# Reading a nanobody interface on an ester cyclase

## The starting design and how it sits

The target is an ester cyclase from Deinococcus, and the sequence used here may be one domain of it. The binder is a nanobody of 118 residues. Both the structures and the binding outcomes described here come from structure-based computation, not from measurement.

Target sequence: MTEPREVTLAPVHRFYEMYDTHDPGLLDGLLAPEYVGEVNGRRVVGPEAAKGVIGAFLAAFPDVRYGVEETLVEGHRVLTRWRAVATHLGPFEGVPLSARQVTMTGMTLFHIAGERIAALWTVWDVHGLLEQVRP

Starting nanobody: EVQLQESGGGLVQAGGSLRLSCAASGSIASAVYVGWYRQAPGKQREVVAVITKNGITNYVDSVKGRFTISRDNAKNTVYLQMNSLKPEDTAVYYCNVQRSVYGPEDEWGKGTLVTVSS

The predicted pose of the binder on its target:
């Protein structure tokens, strides 16, 4: 069964809007109660855990801005290829804040259920980030 | 465009305290972060402290436990309380405001000199 593209994309657009506004509270009602995320192999279960992980990321990169460069839609699945820019302004992966401008790249696969995100899988280039901020 | 003016610098003995203020000419309530940087003679400007839109504070290790950043959005002012000052804290201190993720909104003050004597 195929959903209209715009209906399937709406939760994904709202997800990236949360990063643009830097308000993890926008995840309320956006993530399904049984949401499961996986980010670089690390499992995140439930909306409250997701808000915690995103909040920690925003503490390190408080001005992060995502640009979605490519979007593929297949049924209830959405794949985005994205690039993000930020300033390294908090501790991250053992590296103290450096104030360096950084570019991050990655891909996120979303599973959409109704108007909510039921799951996502993200792989992004942490190694490339660390090379930009190490002394 | 927002103009920033630092104040509160000066000469202080080691172990002393100073409070820096940064007055903004316009609203900083929507700023994604505000911060303090410092530049010692002959050195690169380095970050000292940042406070995010959501109130999270981050500090460089050399000032943790001694410095406190805060903001008063109603007064459009950013503060840096500096306690237990050391001679190596001697620098020109700059405040910095990033108002938007979508444009070149990186505003800087002119700086205020802090000198910490032995």
């Amino acid at each position: 069964m195929t959903e209209p593209r715009e209906v399937t994309l709406a939760p994904v657009h709202r997800f990236y809007e949360m990063y643009d506004t830097h308000d993890p509270g926008l995840l309320d009602g956006l993530l399904a109660p049984e949401y499961v995320g996986e980010v670089n192999g690390r499992r995140v279960v439930g909306p409250e855990a997701a808000k915690g992980v995103i909040g920690a990321f925003l503490a390190a990169f408080p001005d992060v801005r995502y640009g979605v460069e490519e979007t593929l839609v297949e049924g209830h699945r959405v794949l985005t290829r994205w690039r993000a820019v930020a300033t390294h302004l908090g501790p991250f992966e053992g590296v103290p804040l450096s104030a360096r401008q950084v570019t991050m790249t990655g891909m996120t696969l979303f599973h959409i259920a109704g108007e909510r995100i039921a799951a996502l899988w993200t792989v992004w280039d942490v190694h490339g980030l660390l090379e930009q901020v190490r002394p | 465009e927002v103009q920033l003016q630092e104040s509160g610098g000066g000469l202080v003995q080691a172990g002393g305290s100073l409070r820096l203020s940064c007055a903004a000419s316009g609203s900083i309530a929507s700023a994604v972060y505000v911060g303090w940087y410092r530049q010692a003679p002959g050195k690169q400007r380095e970050v000292v402290a940042v406070i995010t839109k959501n109130g999270i504070t981050n500090y460089v290790d050399s000032v943790k436990g001694r410095f406190t950043i805060s903001r008063d959005n109603a007064k459009n002012t950013v503060y840096l309380q500096m306690n237990s000052l050391k001679p190596e804290d001697t620098a020109v201190y700059y405040c910095n405001v990033q108002r938007s993720v979508y444009g070149p909104e990186d505003e800087w003050g002119k700086g205020t000199l802090v000198t910490v004597s032995s």

Both chains are numbered sequentially from their first residue, so the nanobody numbers follow no antibody scheme.

The nanobody sits on target loops around P62, D63, L89 and L97, and on neighboring strands that include R65 and A99. From CDR1, binder Y33 packs on target P62, D63 and L89. In the framework, V47 lies against L97 and A99, and Y37 against A99. CDR2 contributes V50 on L89, T52 on P62 and I56 on A59. N54 hydrogen-bonds to the backbone of H22, while N58 does the same to the backbone of A59 and L89 and also packs on L89 and G90. In CDR3, V101 packs on D63 and its backbone hydrogen-bonds to R65. Y102 hydrogen-bonds to D20 and packs on R65.

In what follows, the template is the best design so far, and every new design is built from it and compared with it.

## The CDR2 rim, CDR1 and the far side of CDR3

The first design carries I56->L. In the template, I56 of CDR2 packs on target A59. Computed binding goes down, and the template stays as it is. The model does not settle on a trustworthy placement, so no contacts can be read for L56. Leucine is as greasy as isoleucine but branches differently, so side-chain shape may matter here in this pose.

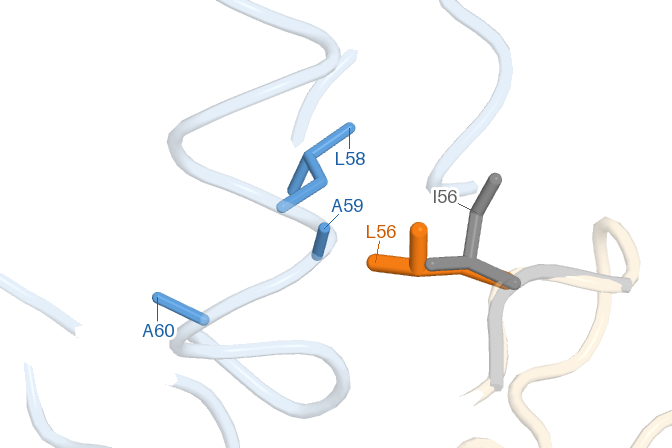
I56->L in close-up near target L58, A59 and A60, with the old side chain in gray, the new one in orange and the target's residues in blue. Each close-up shows one of several predicted models, with close polar atoms joined by dashes; a bond that most other predictions lack is treated as absent in the text.

The next design combines V32->E/N58->L. V32, in CDR1, only grazes target P62 and D63; N58, in CDR2, holds the backbone of A59 and L89 through its side chain and packs on L89 and G90. This pair is predicted to bind far worse, and neither substitution is kept. The binder's position becomes uncertain. Leucine cannot replace the hydrogen bonds of N58, and glutamate brings a negative charge near D63; either could plausibly contribute, and the pair does not separate them.

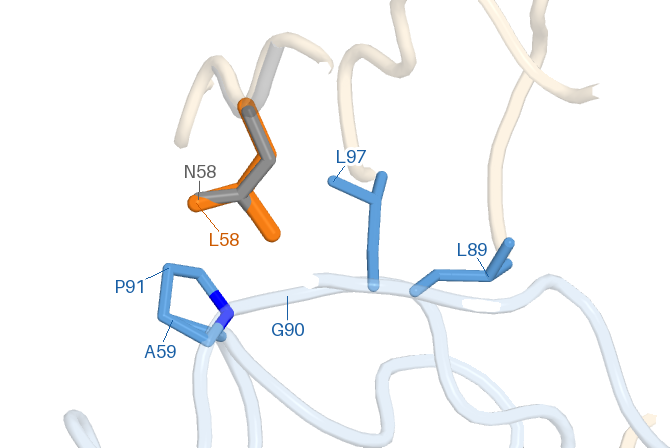
N58->L in close-up, with target A59, L89, G90, P91 and L97.

D106->Q changes a CDR3 residue that has no steady contact with the target. Computed binding goes up, and Q106 joins the template. Q106 makes no steady contact either, though binder V101 now packs on target H22. The substitution removes a negative charge, but the contacts do not show why that should help.

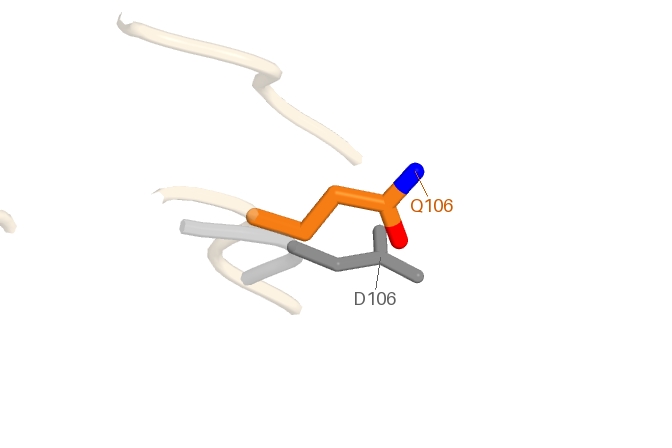
D106->Q in close-up, with no target residue close enough to be drawn.

Y59->L replaces an aromatic CDR2 residue that makes only slight contact with target L97. Predicted affinity is essentially unchanged, so the template keeps Y59. L59 touches L97 just as lightly, while neighboring V60 now packs on it. A side chain with so little contact probably has little to lose when it shrinks.

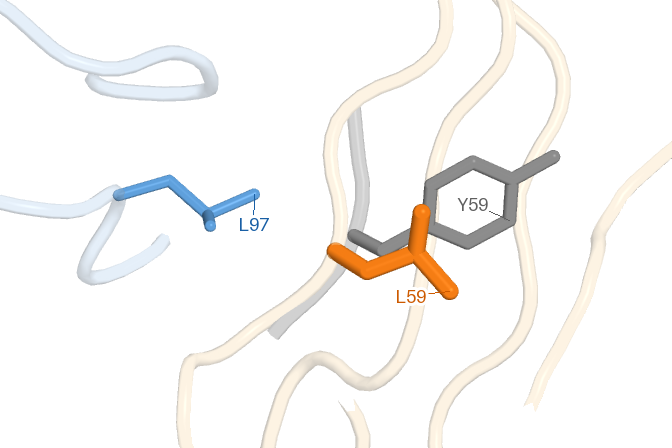
Y59->L in close-up beside target L97.

## From the proline loop to the D20 edge

Y33->R/I56->T alters CDR1 and CDR2 together. Y33 packs on target P62, D63 and L89, and I56 on A59. The combination is expected to reduce affinity severely, and the template is retained. No reliable pose emerges. Arginine puts a charge where tyrosine packed against P62 and L89, and threonine is smaller and more polar than isoleucine, so weaker nonpolar packing is a likely factor, though its source cannot be assigned to one substitution.

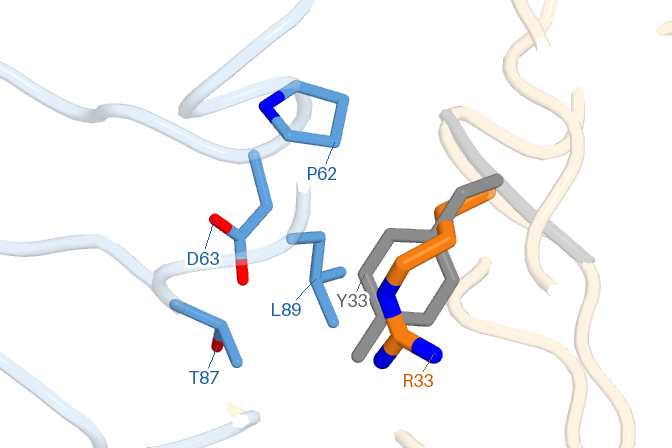
Y33->R in close-up, with target P62, D63, T87 and L89.

In N54->T/Y102->L, the CDR2 asparagine now only skims target H22, while Y102 of CDR3 hydrogen-bonds to D20 and packs on D20 and R65. The design is predicted to bind worse, and the template does not change. T54 has no steady contact, L102 just grazes R65, and binder Y33 loses its packing on P62. Leucine cannot form the hydrogen bond to D20, which may account for part of the drop.

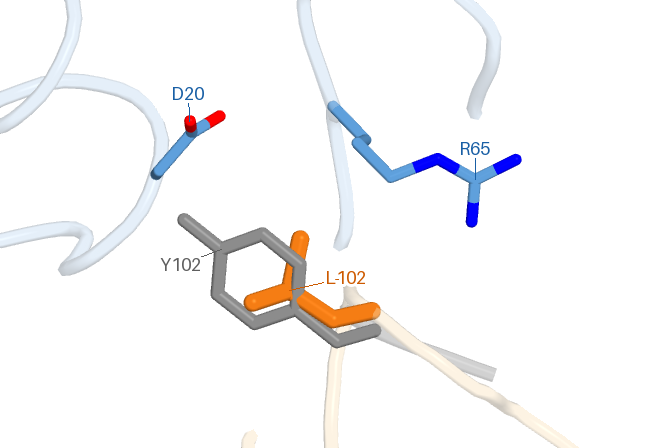
Y102->L in close-up, with target D20 and R65.

V50->I/T52->D works on the CDR2 stretch facing the loops. V50 packs on target L89, and T52 on P62. Computed binding goes down sharply; V50 and T52 remain in the template. The modelled complex loses its definition. Aspartate places a charge against nonpolar P62, a likely handicap, but the slightly larger isoleucine could also contribute.

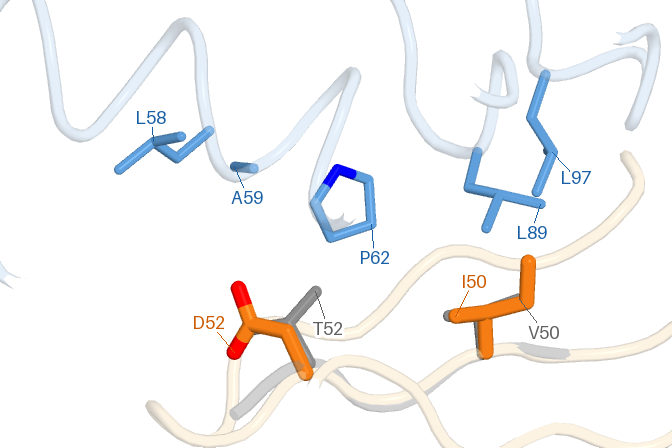
V50->I and T52->D in close-up, with target L58, A59, P62, L89 and L97.

K53->Y/Q98->H pairs a CDR2 lysine that brushes target T21 with a CDR3 glutamine that brushes D63. This design, too, is predicted to bind far worse, and the template carries on without it. Again the placement cannot be trusted. Both original contacts are slight, so they do not explain so large a loss.

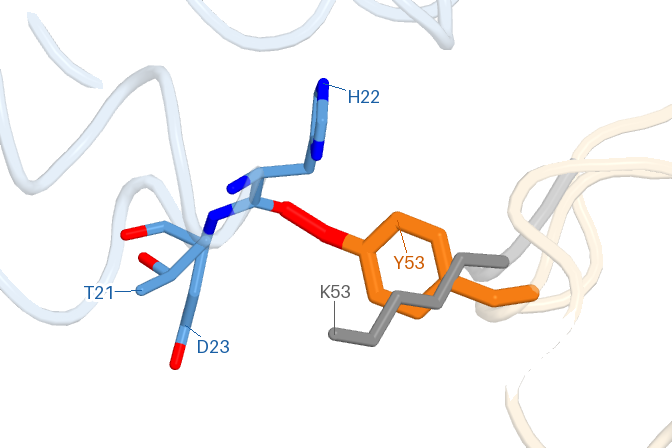
K53->Y in close-up, with target T21, H22 and D23.

## CDR1 and CDR2 around L89

Y33->V/Y102->A trims two tyrosines. Y33 packs on target P62, D63 and L89; Y102 hydrogen-bonds to D20 and packs on D20 and R65. The pair is expected to enhance affinity, and V33 and A102 both enter the template. V33 still packs on P62 and L89, but A102 has no steady contact, and V101 gives up its packing on D63 and its backbone hydrogen bond to R65. Valine suits the nonpolar surface of P62 and L89, yet the overall loss of contacts leaves the gain unexplained.

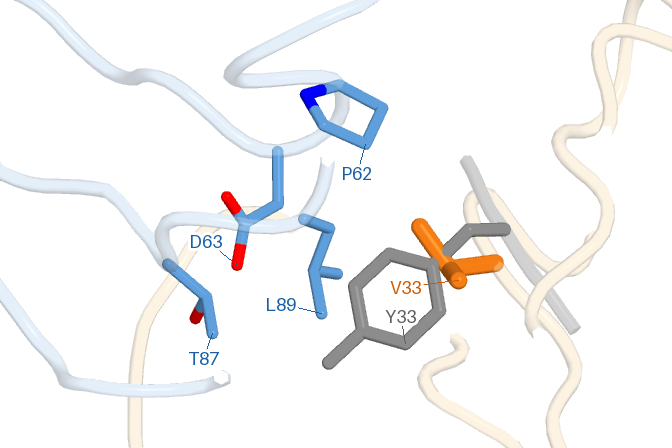
Y33->V in close-up, with target P62, D63, T87 and L89.

V33->Q/N58->R starts from that smaller CDR1 residue, which packs on target P62 and L89. N58 still hydrogen-bonds to the backbone of A59 and L89 and packs on L89 and G90. Predicted affinity falls steeply, and both substitutions are dropped. The docking becomes ambiguous. Q33 is polar where V33 met nonpolar surface, and R58 is longer and charged; a poor fit at either position could be responsible.

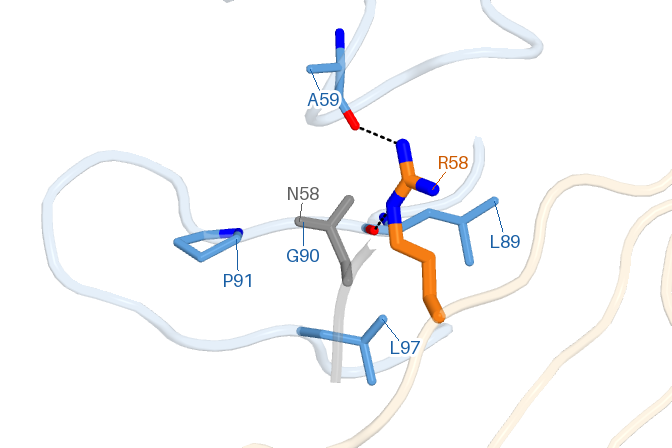
N58->R in close-up, with target A59, L89, G90, P91 and L97.

N58->K/Y59->W changes adjacent CDR2 residues: N58, with the hydrogen bonds and packing just described, and Y59, with its light touch on target L97. Computed binding drops heavily, leaving the template intact. No dependable arrangement is found. Lysine is longer than asparagine and charged, so it probably cannot fill the same role, but the bulkier W59 prevents a clean verdict.

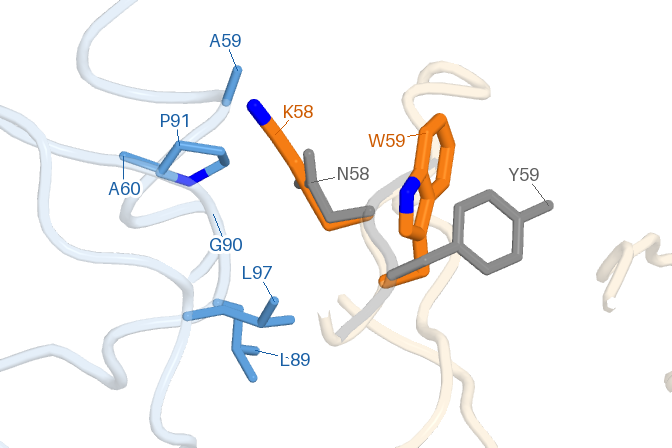
N58->K and Y59->W in close-up, with target A59, A60, L89, G90, P91 and L97.

N58->W/V101->Q keeps the focus on N58 and adds V101 of CDR3, which packs on target H22 in this template. The result is predicted to be much weaker binding, and N58 and V101 stay. The model gives no firm position for the binder. Tryptophan is far larger than asparagine and may not fit against the L89 loop, though Q101 might also be at fault.

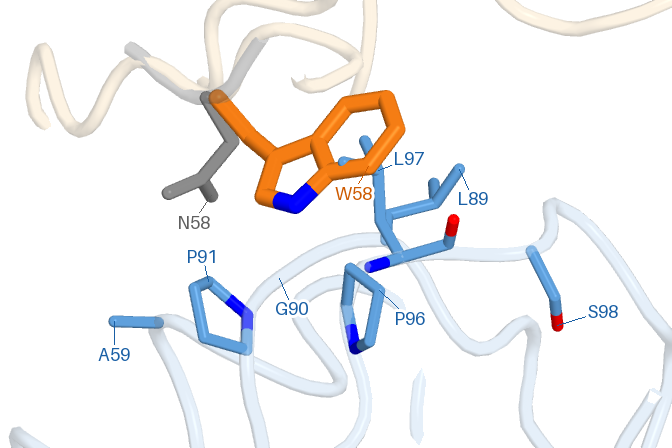
N58->W in close-up, with target A59, L89, G90, P91, P96, L97 and S98.

Y59->L returns, now on a template with V33, A102 and Q106. Y59 again makes only slight contact with target L97. Computed binding shows no meaningful change, and Y59 is kept. As before, L59 touches L97 lightly and V60 gains packing on it. The repeat supports the inference that this position tolerates a smaller nonpolar side chain.

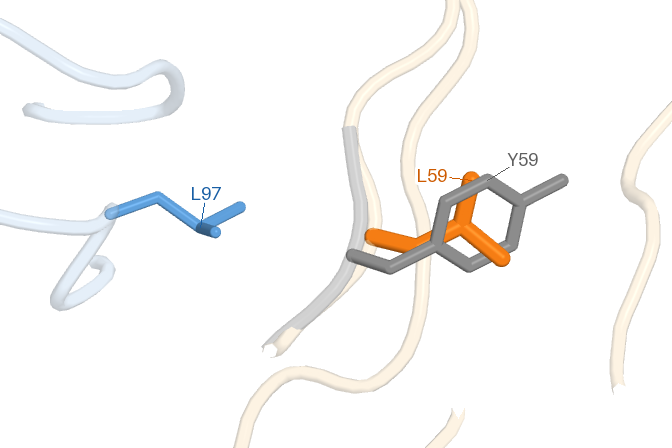
Y59->L in close-up on the later template, beside target L97.

## CDR1, CDR3 and the strand face

V32->N/G103->T joins a CDR1 valine that packs on target D63 with a CDR3 glycine that has no steady contact. Computed binding goes up, and N32 and T103 become part of the template. The binder shifts on the target. N32 now hydrogen-bonds to D63, and the backbone of T103 to Q101. Elsewhere, V47 packs on S98, while Q98 hydrogen-bonds to T87 and packs on Q101. In exchange, V33 and T52 lose P62, and N58 loses its hydrogen bond to A59. Asparagine offers D63 a polar partner that valine cannot, a plausible benefit, but the shared shift prevents credit to either substitution.

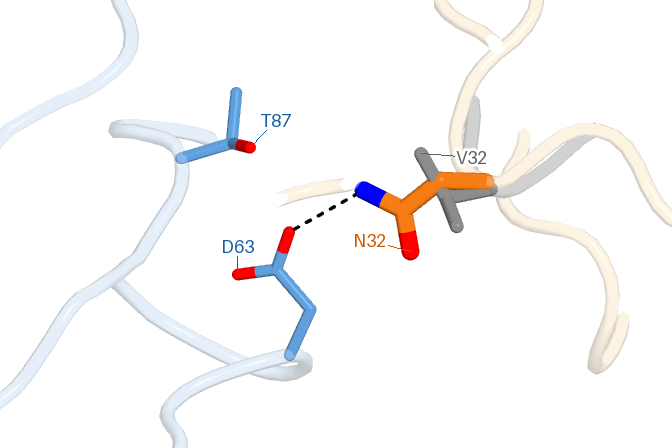
V32->N in close-up, with the old binder laid onto the new pose and target D63 and T87 shown.

I56->L/R99->Y brings leucine back to position 56 in the shifted pose, where I56 merely grazes target P62. R99, in CDR3, has no steady contact. The pair is predicted to bind better, and L56 and Y99 are carried forward. L56 now packs on P62, while Y99 remains without steady contact. V33 gains packing on T87. Q98 exchanges its contacts with T87 and Q101 for a hydrogen bond to the backbone of A99, and V101 loses a backbone hydrogen bond to Q101. The nonpolar contact between L56 and P62 may help, but the share due to R99->Y is unknown.

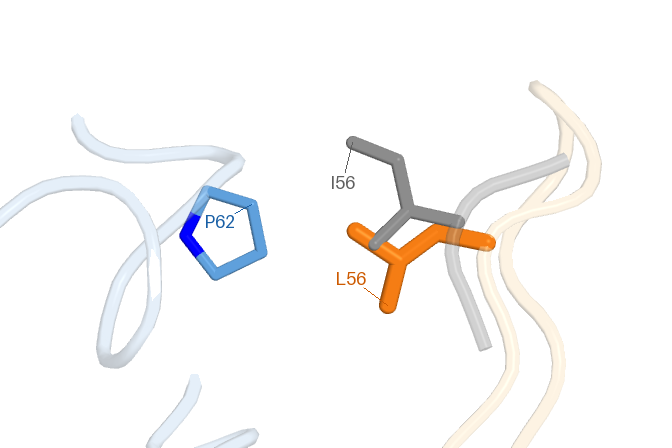
I56->L in close-up, with target P62.

Y59->H/V101->K tests the edge of CDR2 and the center of CDR3. Y59 still barely reaches target L97, whereas V101 now packs on D63, R65, V85 and A86. Computed binding goes down by a large margin, and the template keeps Y59 and V101. The predicted placement is no longer dependable. Lysine puts a positive charge near R65 and against nonpolar V85 and A86, a likely penalty, though H59 may contribute.

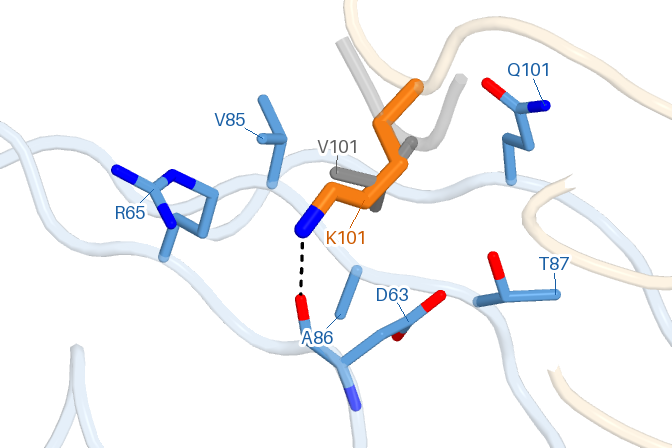
V101->K in close-up, with target D63, R65, V85, A86, T87 and Q101.

## The resulting interface

The best design overall is the template that includes L56 and Y99. It differs from the starting nanobody by V32->N, Y33->V, I56->L, R99->Y, Y102->A, G103->T and D106->Q. It is predicted to bind far better than the start, with a confidently modelled interface.

Final nanobody: EVQLQESGGGLVQAGGSLRLSCAASGSIASANVVGWYRQAPGKQREVVAVITKNGLTNYVDSVKGRFTISRDNAKNTVYLQMNSLKPEDTAVYYCNVQYSVATPEQEWGKGTLVTVSS

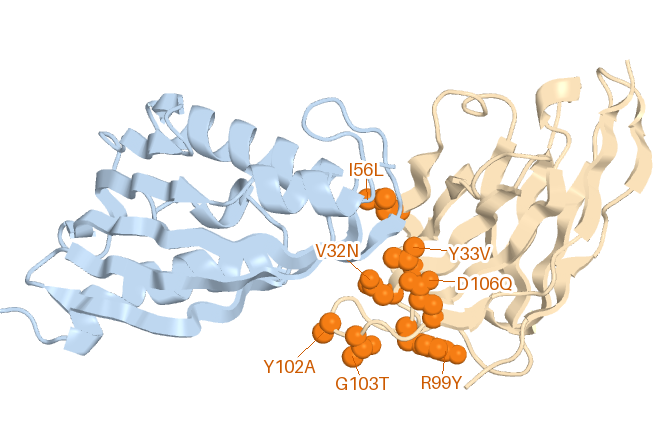
The whole final complex, with the target in pale blue, the binder in pale orange and the side chains that differ from the start as orange spheres.

## What this target wants from a binder

The predictions favor a compact nonpolar patch on the target's L89 and L97 loops. Binder V50 packs on both leucines, V47 and V60 pack on L97, and V33 packs on L89 and T87. At position 33, valine appears in a favorable pair, while arginine and glutamine appear only in strongly unfavorable ones. V50 is best left alone for now, since its only variant came with T52->D; V47 and V60 were never varied.

N58 is the most consistent position to preserve. Its side chain hydrogen-bonds to the backbone of L89, and leucine, arginine, lysine and tryptophan all appear in designs with large predicted losses. Each came with a second substitution, so the pattern is strong but not proof for any one of them.

Next to D63, the predictions favor a neutral polar residue such as N32 and advise caution with an acid. At position 101, a small nonpolar side chain suits D63, R65, V85 and A86; glutamine and lysine both belong to much weaker predicted designs, again in pairs. The backbones of S100 and T103 add hydrogen bonds to Q101.

Position 56 depends on the pose: leucine is unfavorable alone at first, then part of a favorable pair when it packs on P62. Y59 accepts leucine with little predicted effect, but tryptophan and histidine remain doubtful. Losing the Y102 contact with D20 can be tolerated in the right combination. The gain with D106->Q is a reminder that a residue without target contacts can still matter in the predictions.